# An antibody Fv against a Toprim domain-containing protein

A protein surface crowded with carboxylates and amides is comfortable in water, and a binder must replace the hydrogen bonds it displaces. This site, on a Toprim domain-containing protein from Euryarchaeota, offered such a helical face, bordered by lysines and a partly hydrophobic tail. All structures and binding effects here came from computation, not measurement.

Target sequence: MSIKEDLENALDILNNLKEEEGIIIVEGQKDIESLVKIGIKNKIIAVSKRNIFEVIDSISEKEVIVLTDFDKKGTQLFRRYVTELQSSGKKAITIYYRDLKKYLKRYITQIEQIYPFLKRRDLIEDKSDIIW

Starting Fv: VH: QVQLTESGPGLVAPSQSLSITCTVSGFSLTDYYVHWVRQPPGKGLEWLVVISPKGKTGYNSALKSRLSISKDNSKSQVFLKMNSLQTDDTAMYYCARGRAMRYWGQGTTLTVSS VL: DIELTQSPATLSVTPGDSVSLSCRASQSINPRLHWYQQKSHESPRLLIKYASQLVSGIPSRFSGSGSGTDFTLSINSVETEDFGMYFCQQNRYLPWTFGGGTKLEIK

Computed backbone of the complex, before any changes:
Amino acid sequence: MSIKEDLENALDILNNLKEEEGIIIVEGQKDIESLVKIGIKNKIIAVSKRNIFEVIDSISEKEVIVLTDFDKKGTQLFRRYVTELQSSGKKAITIYYRDLKKYLKRYITQIEQIYPFLKRRDLIEDKSDIIW
Amino acid sequence: QVQLTESGPGLVAPSQSLSITCTVSGFSLTDYYVHWVRQPPGKGLEWLVVISPKGKTGYNSALKSRLSISKDNSKSQVFLKMNSLQTDDTAMYYCARGRAMRYWGQGTTLTVSS
Amino acid sequence: DIELTQSPATLSVTPGDSVSLSCRASQSINPRLHWYQQKSHESPRLLIKYASQLVSGIPSRFSGSGSGTDFTLSINSVETEDFGMYFCQQNRYLPWTFGGGTKLEIK
Repeated sequence: MSIKEDLENALDILNNLKEEEGIIIVEGQKDIESLVKIGIKNKIIAVSKRNIFEVIDSISEKEVIVLTDFDKKGTQLFRRYVTELQSSGKKAITIYYRDLKKYLKRYITQIEQIYPFLKRRDLIEDKSDIIW
Repeated sequence: QVQLTESGPGLVAPSQSLSITCTVSGFSLTDYYVHWVRQPPGKGLEWLVVISPKGKTGYNSALKSRLSISKDNSKSQVFLKMNSLQTDDTAMYYCARGRAMRYWGQGTTLTVSS
Repeated sequence: DIELTQSPATLSVTPGDSVSLSCRASQSINPRLHWYQQKSHESPRLLIKYASQLVSGIPSRFSGSGSGTDFTLSINSVETEDFGMYFCQQNRYLPWTFGGGTKLEIK
């Protein structure tokens, strides 16, 4: 599988994410900054070093998109948040994490790295639109 | 509250041109894809054309020579034009929002008849 | 163009039955396959996006599965309001295409 195919798939997933209406949780503030620069307009909260039950209680939205980092720690945090969100009666939307990780984990490990990775390849602006 | 509303001429003669408008509210056309989809009476759905947030377009390959799509972001309007109408262009015409089409208008009927 | 073949063309069932509807693509479109319901005299309604993601507000008796070229929409315990047409649609490759539809009707 080529880097071109991975990037096309990753851009498609990001374009789909831009159309989601749920709240996004990420690990840190730099992850928020990266997603905002990509064009994500959702409410995004950072959860690093916070109590998971307090975070979930603070979320009024019923649907939550979980985007932790792609490394071992991030994967464990992802699974923990998905489990606890579902237990609290919320819908954990998991497809964006799983697919972004699938296509990007060979190149980056952190959500914050997505914007600079794409920008360096001139993929942020009009090229993130429809692929003909 | 997301809404899409189609408006068009209803009845046109063969060989004429169709011009229909999708007026949207509750969202910006700079953020979402908008499609035109048609459905002949008693038949399935046929995707026609899409316009992206940044104005890029994609067309049904069989109809490409007869179709155009444009939009006016400030008026919240998307326009479909189709030339050289024939009786088999008779259909319900829908506009829809999203890469996966989550929100649909109620449709407008076009009848092509002499 | 990508062809989407839906089967069966018509499926007659009694309320309470569980059913599966098939959509087969002429080449891999994974995961960009979406499912719509259309009741008589209504606009289409998105049920499932990206093969398996249930859309907000859609009853949990609907589910989607499959990958590559073979996709399935499942309805667990069909209710009377579920009768109508079901269409699959791909947005992996332009031109985007719909399947021919499956009619779900009361037996």

Binder residues carry H: for the heavy chain or L: for the light, numbered sequentially along each, and target residues have no prefix. Each trial edited the best design so far, the incumbent, and was compared with it.

## Trial 1: glycine in place of L:Asn91

The glycine variant's predicted binding paralleled that of the incumbent, which stayed. This CDR-L3 asparagine had made no steady contact, and glycine only grazed Trp132. Elsewhere, L:Gln53 gained a hydrogen bond to Glu20 while L:Leu94 left Trp132, changes that may have offset each other.

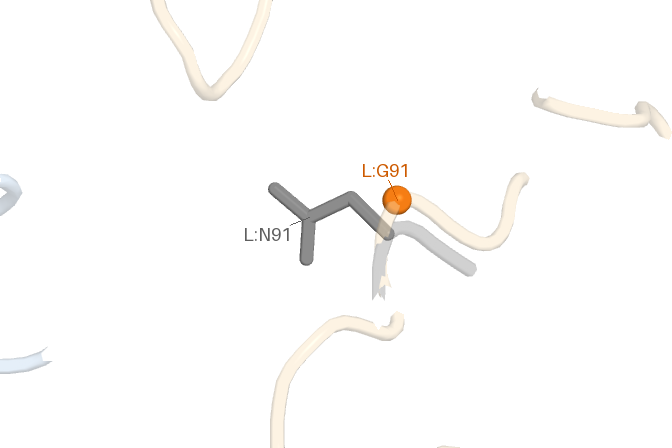
Glycine (orange) in place of L:Asn91 (gray), with no target residue near enough to be drawn in the blue used for the target. Dashes in these pictures mark polar contacts in a single prediction; the description keeps to bonds found in a majority of the models.

## Trial 2: asparagine in place of L:Arg32

Introducing asparagine here increased predicted affinity, and the variant became the incumbent. The CDR-L1 arginine had lain against Asp12 in a salt bridge. Asparagine hydrogen-bonded to the same carboxylate, while H:Tyr33 lost its bond to the Ile130 backbone. A short amide may cost less to immobilize and desolvate, particularly with H:Arg99 already pairing with Asp12.

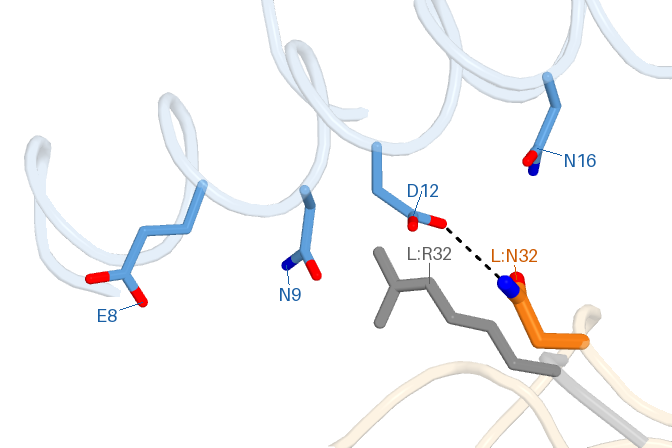
Asparagine in place of L:Arg32, with Asn9, Asp12 and Asn16.

## Trial 3: tyrosine in place of L:Arg92

Predicted binding after this edit was greatly reduced. Tyrosine preserved the CDR-L3 arginine's hydrogen bond to Asn9 and added packing there, though H:Tyr33 lost its backbone bond to Glu19. The local contacts did not explain so large a fall, but positive charge near Glu8 and Asp12 may have mattered.

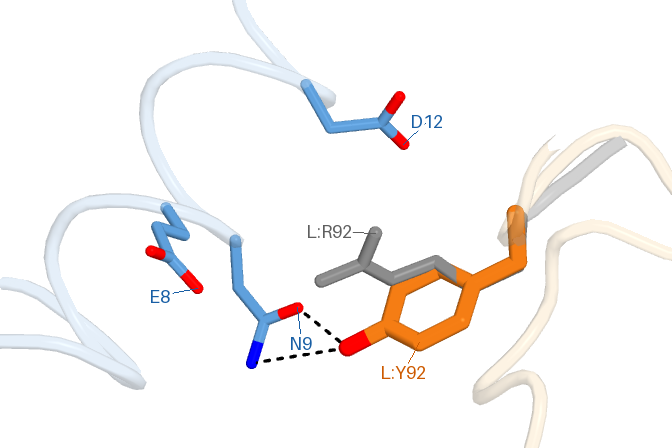
Tyrosine in place of L:Arg92, with Glu8, Asn9 and Asp12.

## Trial 4: arginine in place of H:Tyr33, tryptophan in place of H:Tyr103, tyrosine in place of L:Arg92

With these edits, the modelled complex seemed far more loosely bound. The original residues had, respectively, bonded through the backbone to Glu19, brushed Glu21 and hydrogen-bonded to Asn9. The variant could not be placed reliably on the target. Since L:Tyr92 had already fared badly alone, the heavy-chain edits could not be judged.

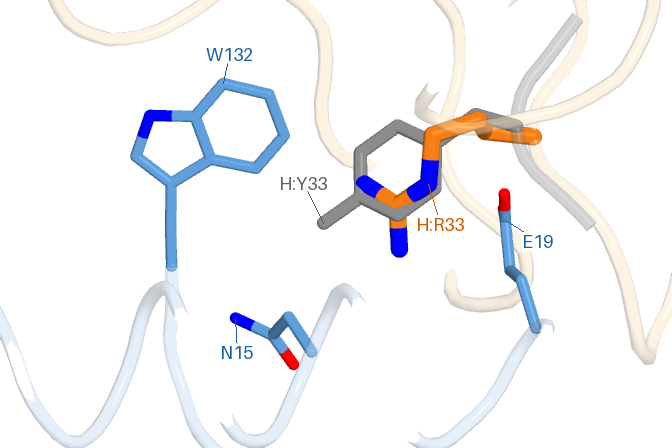
Arginine in place of H:Tyr33, laid onto the earlier design's pose, with Asn15, Glu19 and Trp132.

## Trial 5: tyrosine in place of H:Asp31, histidine in place of H:Tyr32, serine in place of L:Pro31

Given these edits, the variant was expected to fall far short of the incumbent. H:Tyr31 still lay against Lys41 but could not form the aspartate's salt bridge, and H:His32 gave up the packing on Glu19. L:Ser31 hydrogen-bonded to Arg98, which proline had only skimmed. The CDR-H1 losses plausibly outweighed that gain, though no edit was isolated.

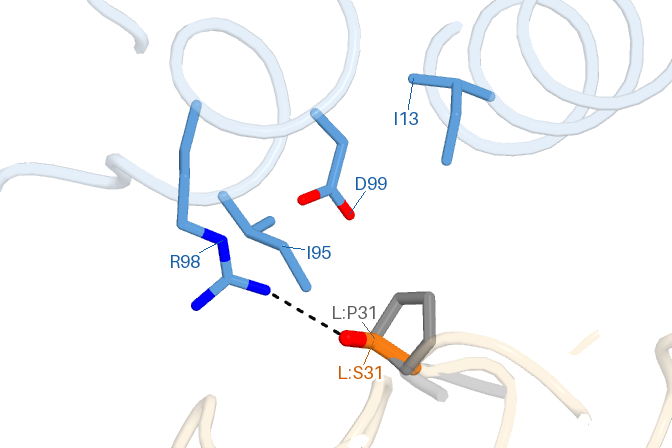
Serine in place of L:Pro31, with Ile13, Ile95, Arg98 and Asp99.

## Trial 6: histidine in place of H:Tyr32, phenylalanine in place of L:Tyr50, asparagine in place of L:Arg92

This variant's computed affinity decreased sharply relative to the incumbent. Histidine scarcely reached Glu19, where tyrosine had packed. Phenylalanine, lacking a hydroxyl, still rested on Asn16 but lost the hydrogen bond to it and the packing on Ile95. Asparagine dropped the arginine's bond to Asn9. Any of these losses could have contributed.

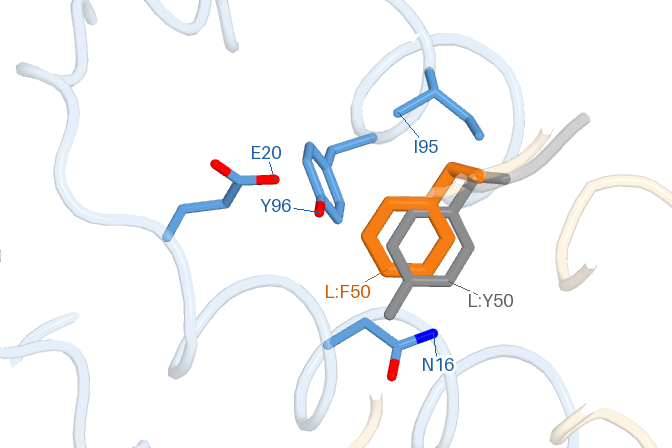
Phenylalanine in place of L:Tyr50, with Asn16, Glu20 and Ile95.

## Trial 7: threonine in place of L:Pro31, serine in place of L:Leu54, alanine in place of L:Trp96

The variant's predicted binding outperformed the incumbent's, and all three edits were carried forward. Threonine, like proline, only brushed Arg98 and Asp99. Serine kept leucine's backbone bond to Lys91 and added a side-chain bond. Alanine still packed on Trp132, now joined by H:His35 and H:Val50, while L:Asn30 bonded to Asn9. Removing the binder's bulky indole may have let the target's settle between the chains, but the credit belonged to the set.

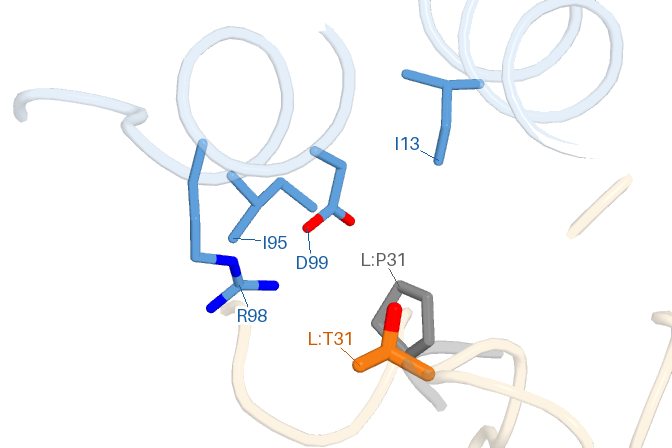
Threonine in place of L:Pro31, with Ile95, Arg98 and Asp99.

## Trial 8: alanine in place of H:Gly98

Introducing alanine decreased predicted affinity. Both residues made only glancing contact with Glu19. L:Arg92 gained packing on Asp12, but H:Tyr33 lost its backbone bond to Glu19. The added methyl may have disturbed a CDR-H3 conformation that glycine allowed.

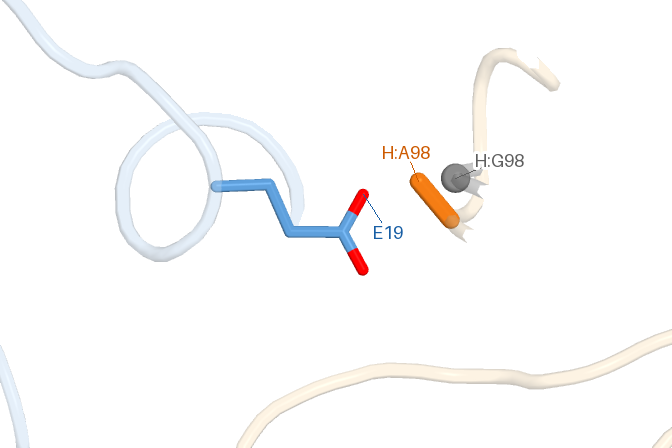
Alanine in place of H:Gly98, with Glu19.

## Trial 9: glutamate in place of L:Val55

Predicted binding after this edit improved, giving a new incumbent. Glutamate, like valine, hardly met Lys91, and L:Ser54 lost its backbone bond there. However, H:Arg102 gained salt bridges to Glu21 and Glu63, and H:Tyr103 hydrogen-bonded to Glu21. The benefit therefore seemed indirect, perhaps because the new carboxylate in CDR-L2 helped orient CDR-H3.

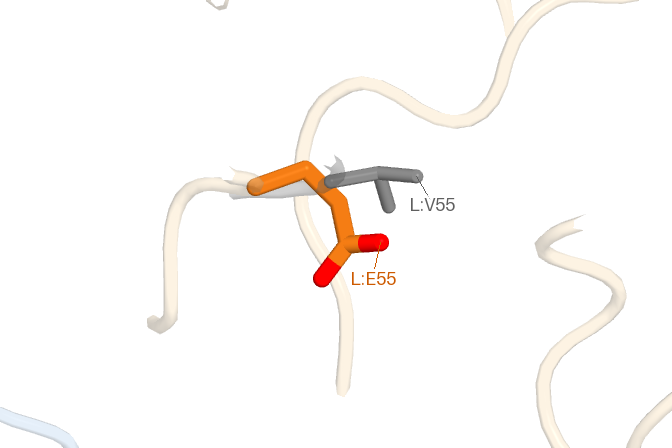
Glutamate in place of L:Val55, with no target residue near enough to be drawn.

## Trial 10: aspartate in place of L:Tyr93

With aspartate here, the modelled complex seemed about as tightly bound, and the edit was not kept. Ring and carboxylate alike merely grazed Trp132, suggesting a peripheral position. Elsewhere, L:Glu55 came close to the like-charged Glu63 without evident net cost.

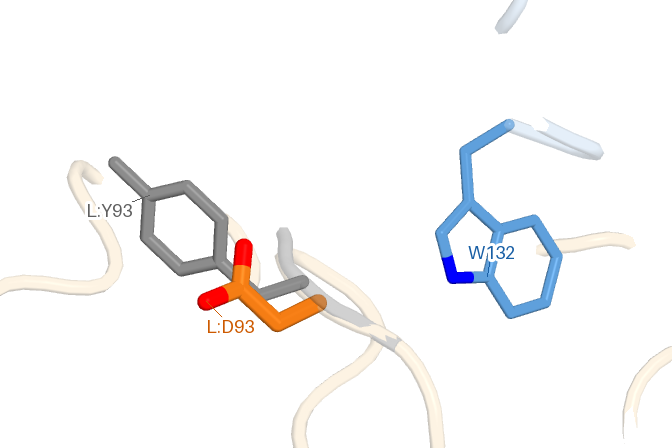
Aspartate in place of L:Tyr93, with Trp132.

## Trial 11: tyrosine in place of H:Arg99

Given tyrosine, the variant was expected to bind far less well than the incumbent. This CDR-H3 arginine had salt-bridged Asp12, hydrogen-bonded to Asn16, packed on Asn15, Glu19 and Trp132, and bonded to Glu19 through its backbone. No dependable binding geometry emerged for the variant. A neutral, rigid ring apparently could not replace a flexible chain with a charged tip.

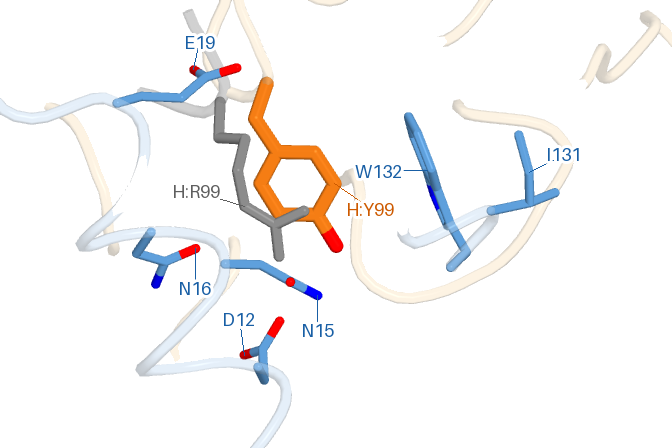
Tyrosine in place of H:Arg99, with Asp12, Asn16, Glu19 and Trp132.

## Trial 12: serine in place of H:Arg99

The serine variant's computed affinity also fell far below the incumbent's, again without a trustworthy pose. Since a small side chain fared as poorly as a large one, crowding alone was an unlikely explanation. Arginine's charge and reach toward Asp12 and Asn16 were probably what both lacked.

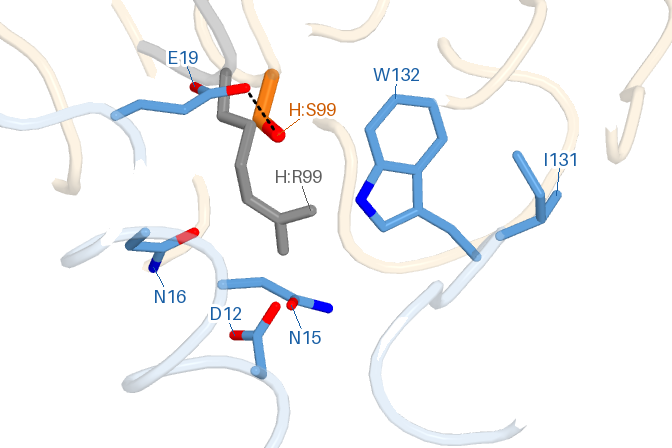
Serine in place of H:Arg99, with Asp12, Asn16, Glu19 and Trp132.

## Trial 13: valine in place of L:Arg92

The valine variant underperformed the incumbent in predicted binding. Unable to hydrogen-bond to Asn9, its side chain only skimmed Asp12 and Trp132, and L:Asn32 lost its bond to Asp12. Together with the tyrosine result, this suggested that a long, cationic donor suited the position.

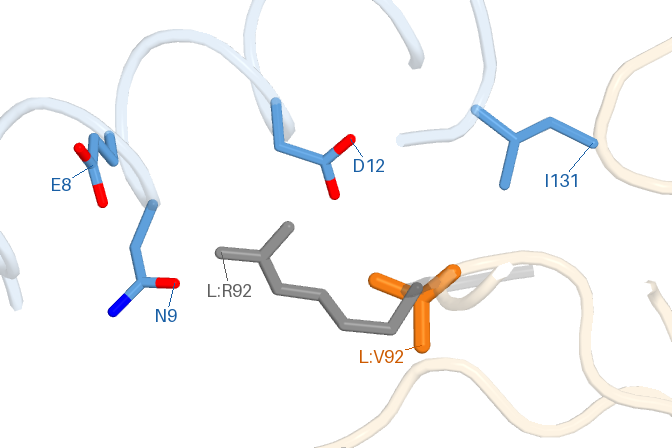
Valine in place of L:Arg92, with Glu8, Asn9 and Asp12.

## Trial 14: aspartate in place of L:Thr31

Introducing aspartate lowered predicted affinity. In this incumbent, threonine hydrogen-bonded to Asp99. Aspartate instead formed a salt bridge with Arg98, but brought its charge close to Asp99. Repulsion and the lost bond probably outweighed the new ion pair.

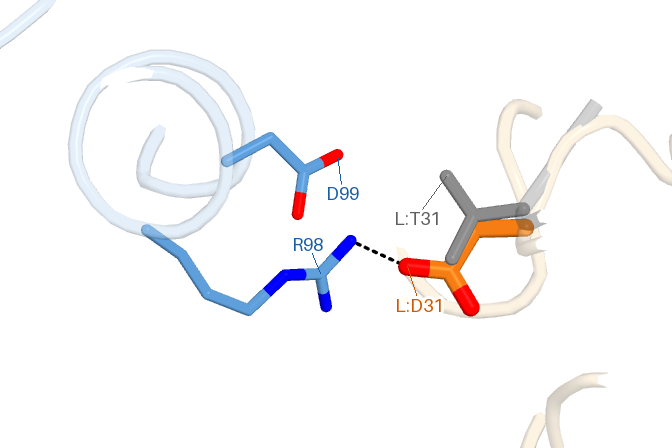
Aspartate in place of L:Thr31, with Arg98 and Asp99.

## Trial 15: arginine in place of L:Asn30, tyrosine in place of L:Ser56, tyrosine in place of L:Asn91

Predicted binding after these edits was much reduced. L:Arg30 kept the bond to Asn9 and added salt bridges to Glu8 and Asp12. L:Tyr56 traded serine's hydrogen bond to Glu63 for packing on Lys62, Glu63 and Lys91. L:Tyr91 packed on Trp132 as asparagine had, but H:His35 and H:Val50 lost that contact, and H:Tyr33 shifted its bond from Ile131 to Ile130. The target's tail may have been unseated, although no single edit could be blamed.

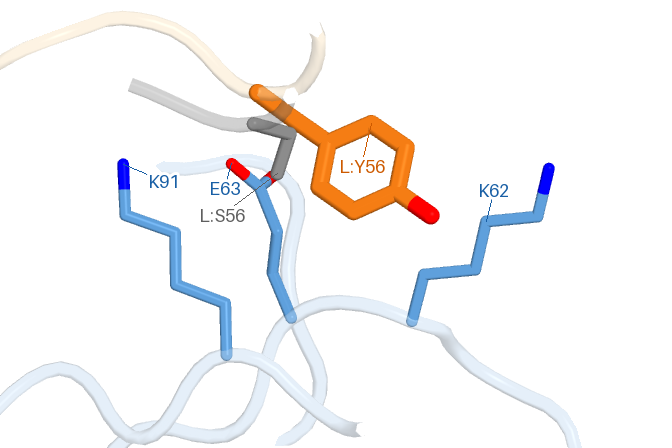
Tyrosine in place of L:Ser56, with Lys62, Glu63 and Lys91.

## Trial 16: leucine in place of H:Ser52, threonine in place of H:Arg99, leucine in place of L:Asn30

With these edits, the modelled complex seemed far looser, and its arrangement was uncertain. H:Ser52 had only brushed Ile131, while L:Asn30 had bonded to Asn9. Judging from the earlier substitutions, losing the H:Arg99 network around Asp12 could have sufficed, leaving the leucines' effects unknown.

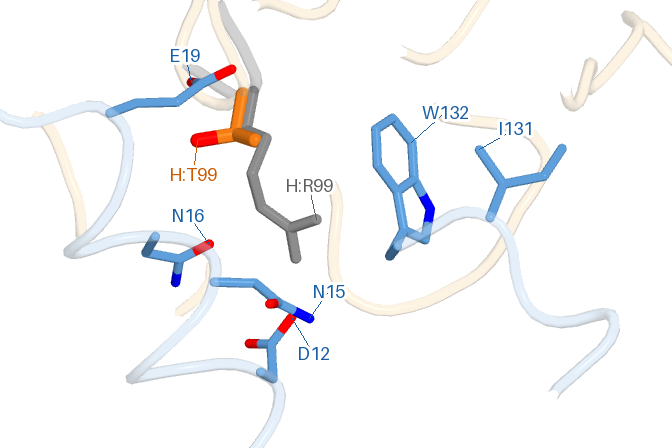
Threonine in place of H:Arg99, laid onto the earlier design's pose, with Asp12, Asn16, Glu19 and Trp132.

## Trial 17: arginine in place of L:Asn32

Given this reversion, the variant was expected to fall short of the incumbent. Arginine restored the packing and salt bridge at Asp12 where asparagine had hydrogen-bonded, but L:Thr31 lost its bond to Asp99 and L:Arg92 its bond to Asn9. The longer side chain may have unsettled its neighbours.

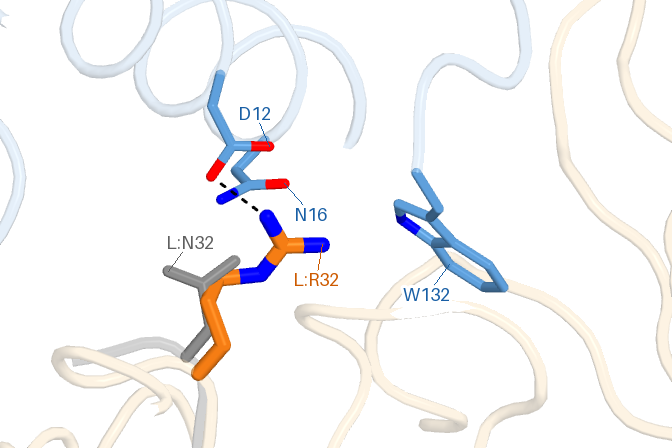
Arginine in place of L:Asn32, with Asp12, Asn16 and Trp132.

## What this target wants from a binder

The best design came from trial 9 and carried L:Thr31, L:Asn32, L:Ser54, L:Glu55 and L:Ala96. It was predicted to bind far better than the starting Fv, with a confidently modelled interface.

Final Fv: VH: QVQLTESGPGLVAPSQSLSITCTVSGFSLTDYYVHWVRQPPGKGLEWLVVISPKGKTGYNSALKSRLSISKDNSKSQVFLKMNSLQTDDTAMYYCARGRAMRYWGQGTTLTVSS VL: DIELTQSPATLSVTPGDSVSLSCRASQSINTNLHWYQQKSHESPRLLIKYASQSESGIPSRFSGSGSGTDFTLSINSVETEDFGMYFCQQNRYLPATFGGGTKLEIK

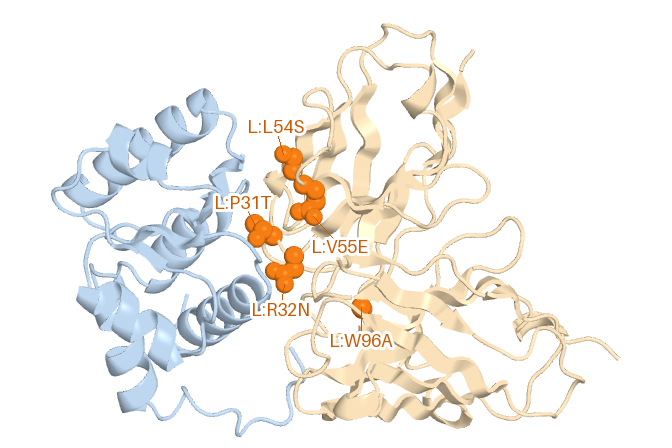
The final complex, with the target pale blue, the binder pale orange and side chains that differ from the start as orange spheres.

The predictions favored arginine at H:99, reaching Asp12 and Asn16, and at L:92, facing Asn9, with glycine kept at H:98. They preferred compact, neutral hydrogen-bonding residues at L:32 and L:31, opposite Asp12 and Asp99. Glutamate at L:55 was favored, apparently for helping H:Arg102 and H:Tyr103 engage the target's acidic residues.

Evidence from combined edits was less specific. It supported room for Trp132 beside a small L:96, serines at L:54 and L:56 for Lys91 and Glu63, aspartate at H:31 for Lys41, and tyrosines at H:32 and L:50 against Glu19 and Asn16.

The predictions argued against removing either key arginine, placing a carboxylate beside Asp99, or adding bulk at the expense of existing contacts. An extra salt bridge did not ensure better modelled binding when neighbouring bonds or packing were lost.